# Shaping a minibinder against a YhcG N-terminal domain

A tyrosine sits on a short loop between helices of the target, a bacterial YhcG N-terminal domain-containing protein, offering a ring to pack against and a hydroxyl for hydrogen bonding. Beside it lies a nonpolar patch bordered by basic residues.

Target sequence: MKFEFLVNTIQQTHTALQQSAVTAINRHITIRNWLIGFYIVEYEQKGEDRATYGENLLQNLSERFDNKGLSCRNLKLFRQFYQTYPQIRRSLTAQLMLP

Starting binder, 94 residues: SLKEEFIKELSEVLGDEEAAEELYEAAQAFEEVIKENYKENGASSPEEAFAKFAYLLLLMYIEEKIDDEEEAEKLYEKAEEAYEKMLEIIKKNQ

Folding the sequences together gives this model.
Amino acid sequence: MKFEFLVNTIQQTHTALQQSAVTAINRHITIRNWLIGFYIVEYEQKGEDRATYGENLLQNLSERFDNKGLSCRNLKLFRQFYQTYPQIRRSLTAQLMLP
Amino acid sequence: SLKEEFIKELSEVLGDEEAAEELYEAAQAFEEVIKENYKENGASSPEEAFAKFAYLLLLMYIEEKIDDEEEAEKLYEKAEEAYEKMLEIIKKNQ
Repeated sequence: MKFEFLVNTIQQTHTALQQSAVTAINRHITIRNWLIGFYIVEYEQKGEDRATYGENLLQNLSERFDNKGLSCRNLKLFRQFYQTYPQIRRSLTAQLMLP
Repeated sequence: SLKEEFIKELSEVLGDEEAAEELYEAAQAFEEVIKENYKENGASSPEEAFAKFAYLLLLMYIEEKIDDEEEAEKLYEKAEEAYEKMLEIIKKNQ
């Protein structure tokens, strides 16, 4: 084994595994966003105290979280995401059953 | 290919081809279920349904990653332009 082969092998291994980890994280973020949209719609339909918040639901949620990823604008996108792509549920059933 | 066009458009919005490829791969994980059921989205074709899905992922990425509101608004505008361009490319390939 020459030094250049060692260098290239280590670099290729690092890049490939780091890319695989990024892909898995991005897939989980997509699932998270869909689930958040699902829960928002569920609360809007069946929440016991939903009348308390009415049209201010997403604003109240965003203020409680104080998190850029859960901003009012993002929460609106998550709700739209769920409402537009209900078929994603089929993917969640398969993926959540896998290690 | 449409994949190459998608990544090109995402890269132009994000200014980062690696980020564009990562976002496309995240969308691609759901491509089959979206395309097989594209009418549930109100889309005219499987490719249109997937394009809108990728566009929504892009909007959520911009909102989460870009702290400056003025910069984010510029990127949302570019994202909408990229989405419209992808719809035209898809239409021409159908």

Every structure and effect described here comes from computer prediction of the interface, not from measurement.

That tyrosine is target Tyr85. Binder Phe30 and Ile34 on helix 2, with Phe53, Leu56 and Met60 on helix 3, cover the patch, while binder glutamates pair with target Arg32, Lys68, Arg73 and Arg90. Each step modifies the current lead, the best design so far, and is compared with it.

## Step 1: Asp40, Asp63 and His73

Aspartate in place of both Glu40 and Glu63, with histidine in place of Glu73, gives a large predicted loss. These glutamates, on a loop, helix 3 and helix 4, form salt bridges to target Arg90, Lys68 and Arg73, respectively. Shorter reach and lost charge could both matter, but the variant cannot be placed reliably on the target.

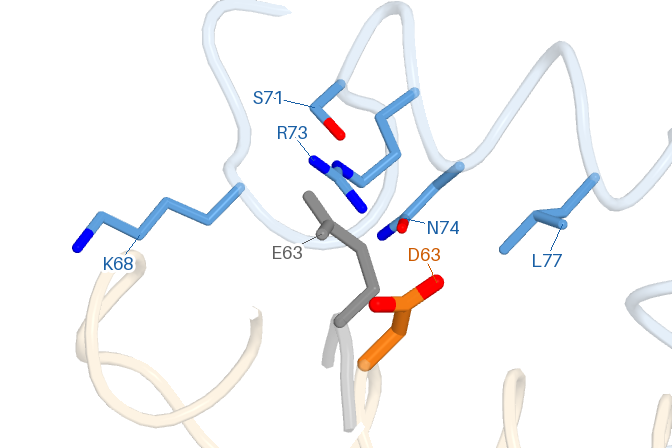
Aspartate (orange) in place of Glu63 (gray), with target residues including Lys68, Ser71 and Arg73 in blue. Only one of the repeated predictions is pictured each time, with dashes for its possible hydrogen bonds; the description keeps to bonds found in a majority of the models.

## Step 2: Glu39

Glutamate in place of Lys39 is predicted to be harmless but no help, and is not kept. Neither residue makes lasting contact with the target from this loop position, which probably explains why reversing the charge is tolerated.

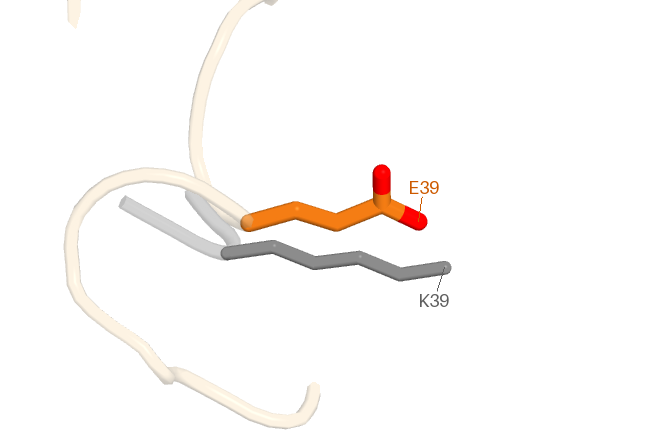
Glutamate in place of Lys39, with no target residue near enough to show.

## Step 3: Arg52

With arginine in place of Lys52, predicted affinity falls. The helix 3 lysine lies against target Thr84. Arginine preserves the charge, so its broader tip may be the difficulty, though the model is too uncertain to show this.

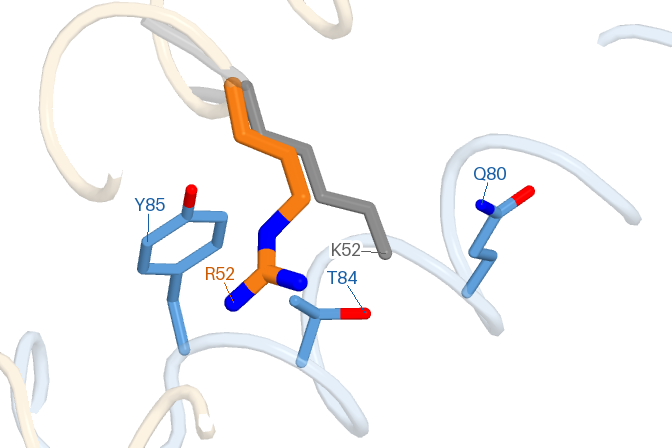
Arginine in place of Lys52, near target Gln80, Thr84 and Tyr85.

## Step 4: Thr60

Threonine in place of Met60 underperforms badly in silico. Methionine extends from helix 3 to target Asn33, Leu77, Phe78 and Phe81. A short, branched side chain probably cannot fill this largely nonpolar space, and no dependable binding arrangement emerges.

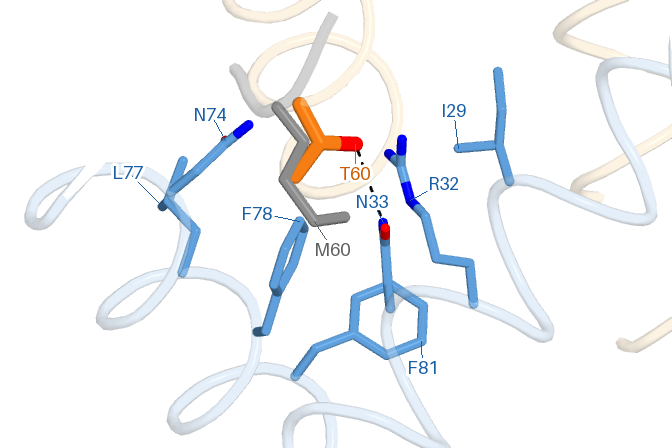
Threonine in place of Met60, facing target Asn33, Leu77, Phe78 and Phe81.

## Step 5: Gln63, Arg64 and Lys73

The modelled interaction gets weaker with glutamine in place of Glu63, arginine in place of Glu64 and lysine in place of Glu73. The original acids pair with target Lys68, Arg32 and Arg73. The new contacts are uncertain, but bringing positive charges toward this basic edge plausibly causes repulsion.

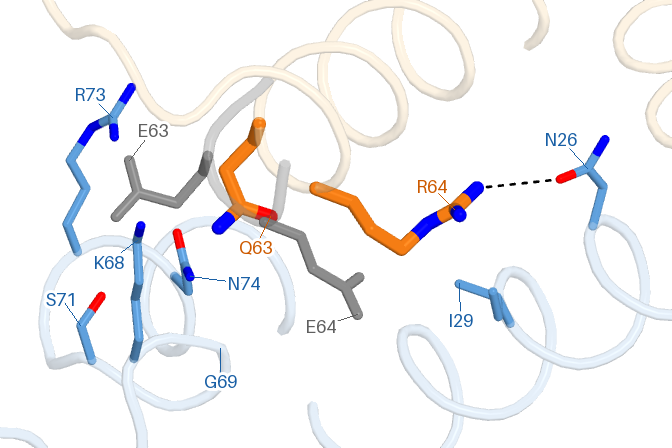
Glutamine in place of Glu63 and arginine in place of Glu64, near target Lys68, Ser71 and Arg73.

## Step 6: Asp22, Ala41 and Asp63

Aspartate in place of both Glu22 and Glu63, plus alanine in place of Asn41, is predicted to be very harmful. Glu22 on helix 2 touches target Val22, and loop residue Asn41 hydrogen-bonds to target Gln87 and the Thr84 backbone. Asp63 has now appeared in two large losses, making it a suspect, but neither isolates it or yields a trustworthy complex.

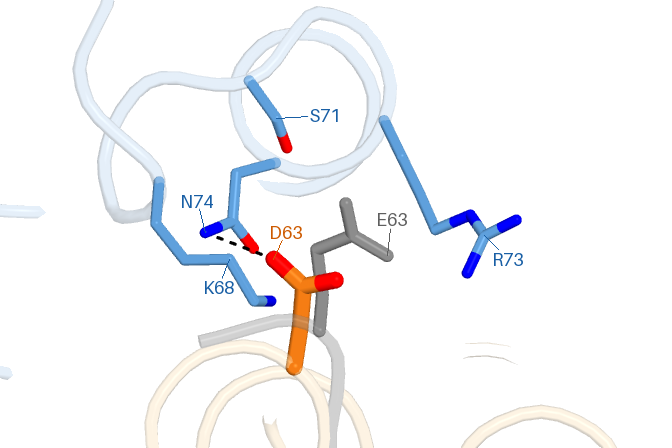
Aspartate in place of Glu63, beside target Lys68, Ser71, Arg73 and Asn74.

## Step 7: Tyr64 and His73

With tyrosine in place of Glu64 and histidine in place of Glu73, predicted affinity falls sharply. Both changes remove an acid, presumably sacrificing the salt bridges to target Arg32 and Arg73, although the binder's placement is unresolved. The starting design remains the current lead.

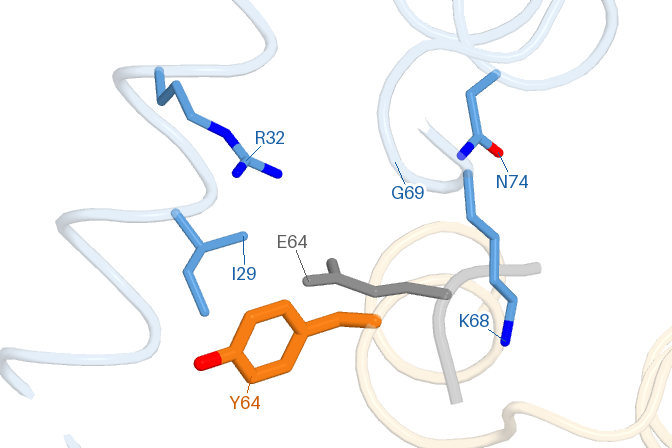
Tyrosine in place of Glu64, near target Ile29, Arg32 and Lys68.

## Step 8: Ser41 and Asp73

Serine in place of Asn41, with aspartate in place of Glu73, brings a large predicted gain, and both changes are carried forward. Serine keeps asparagine's hydrogen bonds and its contact with target Tyr85, and also nestles against target Thr84. Asp73 still pairs with target Arg73, while binder Asn37 gains a backbone hydrogen bond to target Gln87. The shorter side chains may allow a closer fit, but neither can be credited separately.

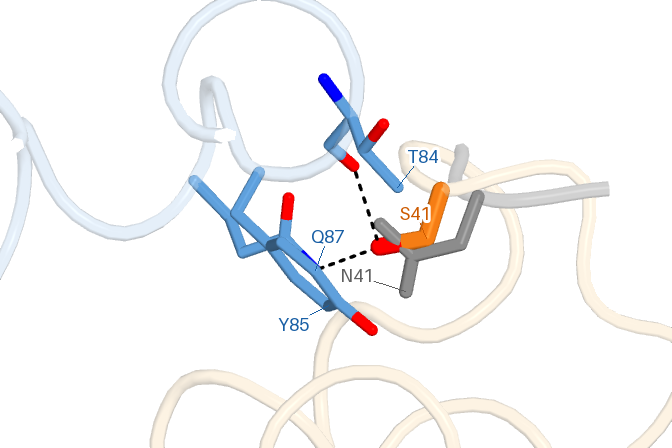
Serine in place of Asn41, beside target Thr84, Tyr85 and Gln87.

## Step 9: Asp26, Asn30 and Ser60

A variant with aspartate in place of Ala26, asparagine in place of Phe30 and serine in place of Met60 underperforms the current lead in silico. Phe30 spans target Arg27, Thr30, Ile31, Ile88 and Ser91. Asparagine retains packing only with Ile88, while hydrogen-bonding to target Ser91 and Gln95. Ser60 trades methionine's packing for a hydrogen bond to target Asn33, and position 26 shifts from target Asn26 to Arg27. The new polar contacts apparently do not repay the lost nonpolar burial.

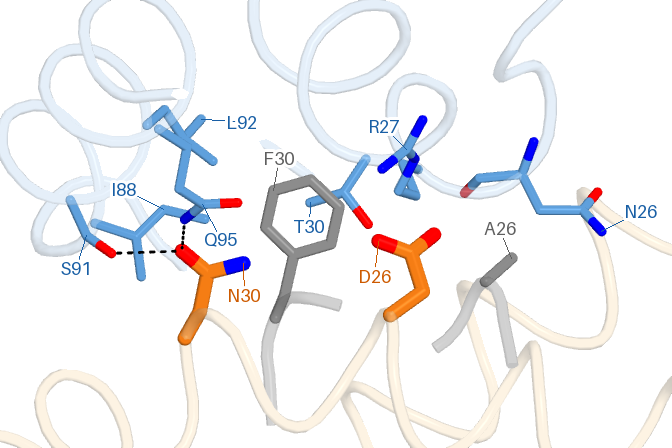
Asparagine in place of Phe30 and aspartate in place of Ala26, near target Arg27, Ile88, Ser91 and Gln95.

## Step 10: Glu29, Ile33 and Ala41

Glutamate in place of Ala29, isoleucine in place of Val33 and alanine in place of Ser41 leave predicted affinity about level, and are set aside. On helix 2, Glu29 gains a salt bridge to target Arg27, and Ile33 reaches target Arg90. Ala41 still touches target Tyr85 but loses serine's hydrogen bonds, so gains and losses may cancel.

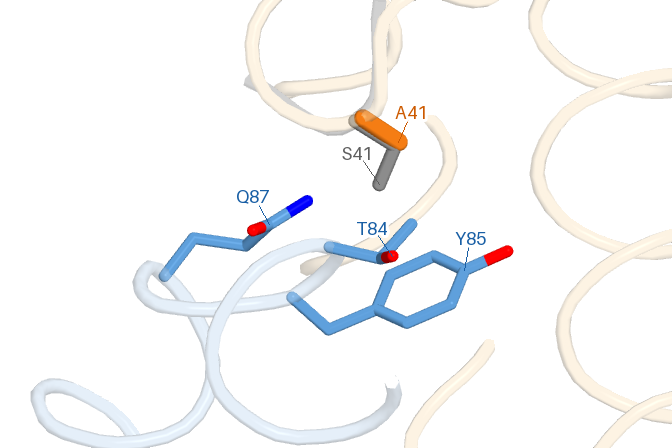
Alanine in place of Ser41, beside target Thr84, Tyr85 and Gln87.

## Step 11: Gly25, Asn41 and Glu52

With glycine in place of Glu25, asparagine in place of Ser41 and glutamate in place of Lys52, the modelled interaction gets much weaker. Glycine loses a hydrogen bond to target Gln19 and may loosen helix 2. Positions 41 and 52 both stop packing against target Thr84, and binder Ala49 loses its backbone hydrogen bond to target Tyr85. Any of these could contribute, and none of the changes is kept.

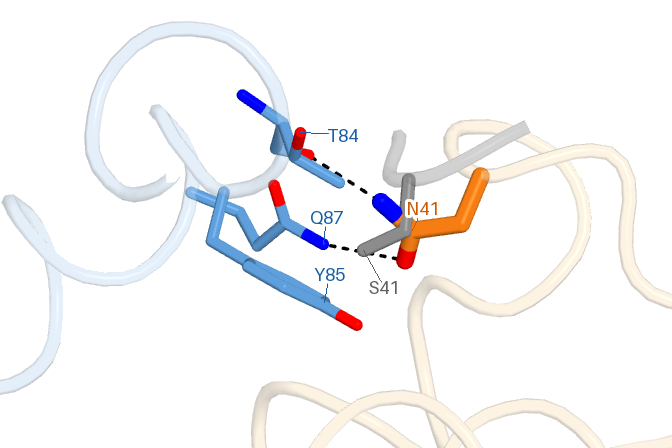
Asparagine in place of Ser41, near target Thr84, Tyr85 and Gln87.

## Step 12: Arg26

Arginine in place of Ala26 outperforms the current lead in silico and is adopted. Alanine merely rests against target Asn26, whereas arginine also hydrogen-bonds to it and reaches target Ile29. A long stem with a polar tip seems to suit this mixed surface opposite helix 2. Contacts shift elsewhere too, including a new salt bridge from binder Asp67 to target Lys68.

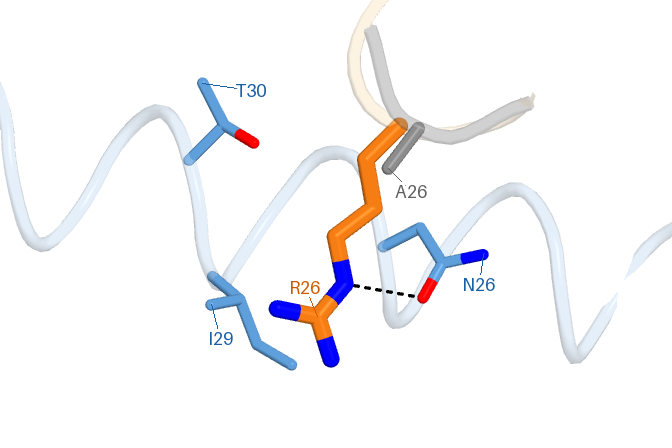
Arginine in place of Ala26, facing target Asn26, Ile29 and Thr30.

## Step 13: Met53, Leu54 and Pro67

With methionine in place of Phe53, leucine in place of Ala54 and proline in place of Asp67, predicted affinity rises, and this variant becomes the current lead. Met53 keeps contact with target Phe81 and Tyr85 but loses Ile88. Its helix 3 neighbour, position 54, has no consistent target contact before or after, and Pro67, in a loop, gives up the salt bridge and only grazes target Lys68.

These local contacts do not explain the gain. The binder may settle differently, since its Glu25 and Arg26 gain hydrogen bonds to target Asn26 and Thr30, respectively.

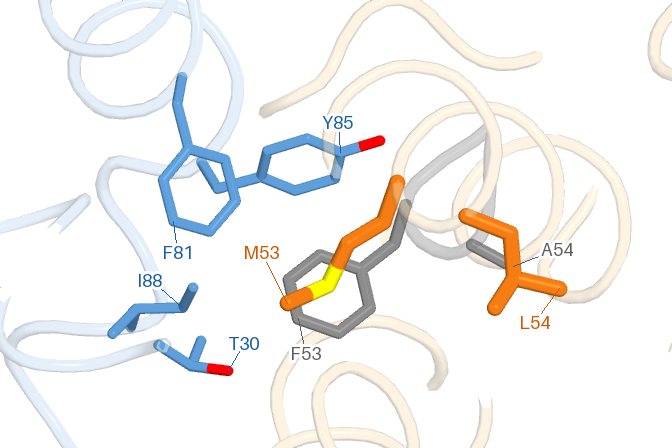
Methionine in place of Phe53 and leucine in place of Ala54, with target Thr30, Phe81, Tyr85 and Ile88.

## Step 14: Ala34

Alanine in place of Ile34 is predicted to be neutral, so isoleucine stays. Alanine still touches target Tyr85 from helix 2 but no longer reaches Ile88, while binder Asp73 regains a salt bridge to target Arg73. Bulk here seems dispensable, perhaps because binder Phe30 also covers target Ile88.

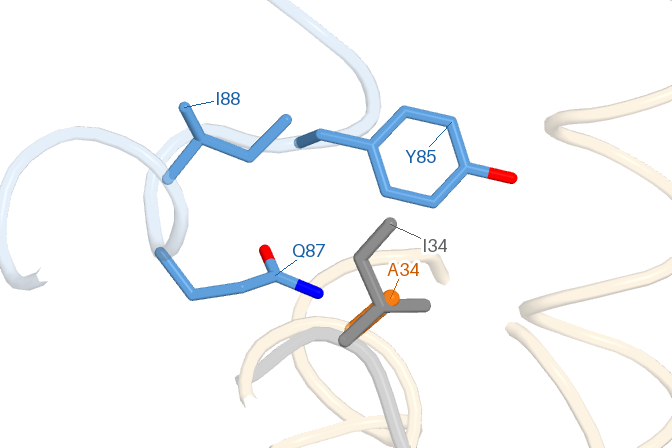
Alanine in place of Ile34, near target Tyr85, Gln87 and Ile88.

## Step 15: Leu26

Leucine in place of Arg26 roughly matches the current lead in silico and is not adopted. It lies against target Asn26 and Arg27 without arginine's hydrogen bonds. This suggests that arginine's advantage over alanine owes more to filling space than to its charged tip.

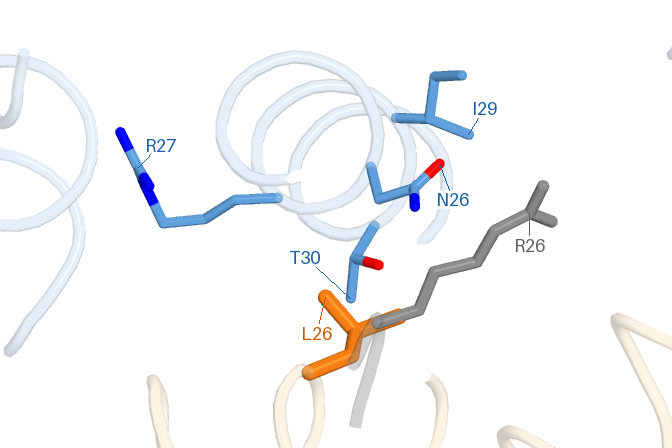
Leucine in place of Arg26, facing target Asn26, Arg27, Ile29 and Thr30.

## Step 16: Ile37, Ile56 and Leu76

Isoleucine in place of both Asn37 and Leu56, with leucine in place of Tyr76, produces a large predicted loss. Loop position 37 loses its backbone hydrogen bond to target Gln87. On helix 4, leucine only brushes target Arg73, which tyrosine holds by both packing and hydrogen bonding. Ile56 adds contacts with target Thr84 and Tyr85, apparently without making up the difference.

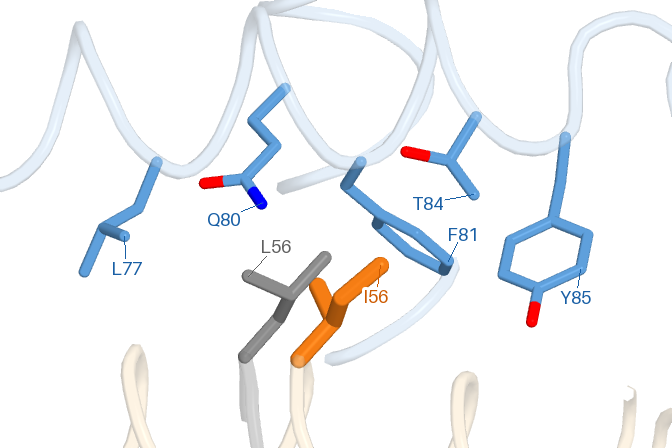
Isoleucine in place of Leu56, near target Phe81, Thr84 and Tyr85.

## The final design

The best design is that of step 13, carrying Arg26, Ser41, Met53, Leu54, Pro67 and Asp73. It far outperforms the start in silico, and its interface is predicted with confidence.

Final sequence: SLKEEFIKELSEVLGDEEAAEELYERAQAFEEVIKENYKESGASSPEEAFAKMLYLLLLMYIEEKIPDEEEADKLYEKAEEAYEKMLEIIKKNQ

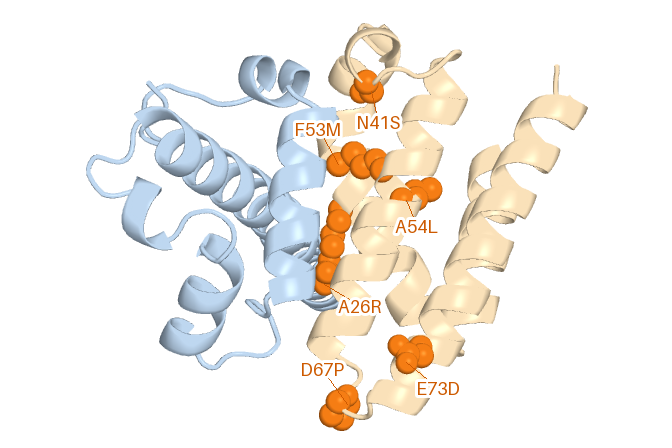
The final complex, with the target pale blue, the binder pale orange and side chains that differ from the start as orange spheres.

## What this target wants from a binder

The predictions favor a nonpolar centre, with binder Phe30 against target Ile31 and Ile88, Met53 against target Phe81 and Tyr85, and Met60 against target Leu77, Phe78 and Phe81. Of these, only Met60 is tested alone. At binder position 26, arginine or leucine is preferred to alanine, whereas position 34 tolerates a small side chain.

Around this centre, the favored designs have Asn37 and Ser41 beside target Gln87, Lys52 against target Thr84, and Tyr76 against target Arg73. They also keep acids facing the target's basic edge: glutamate at binder positions 40, 63 and 64, and aspartate at 73. Most of this evidence comes from combined changes.

The predictions disfavor small polar residues in the centre, arginine at binder position 52, and combinations that shorten Glu63 or strip negative charge from the binder's rim.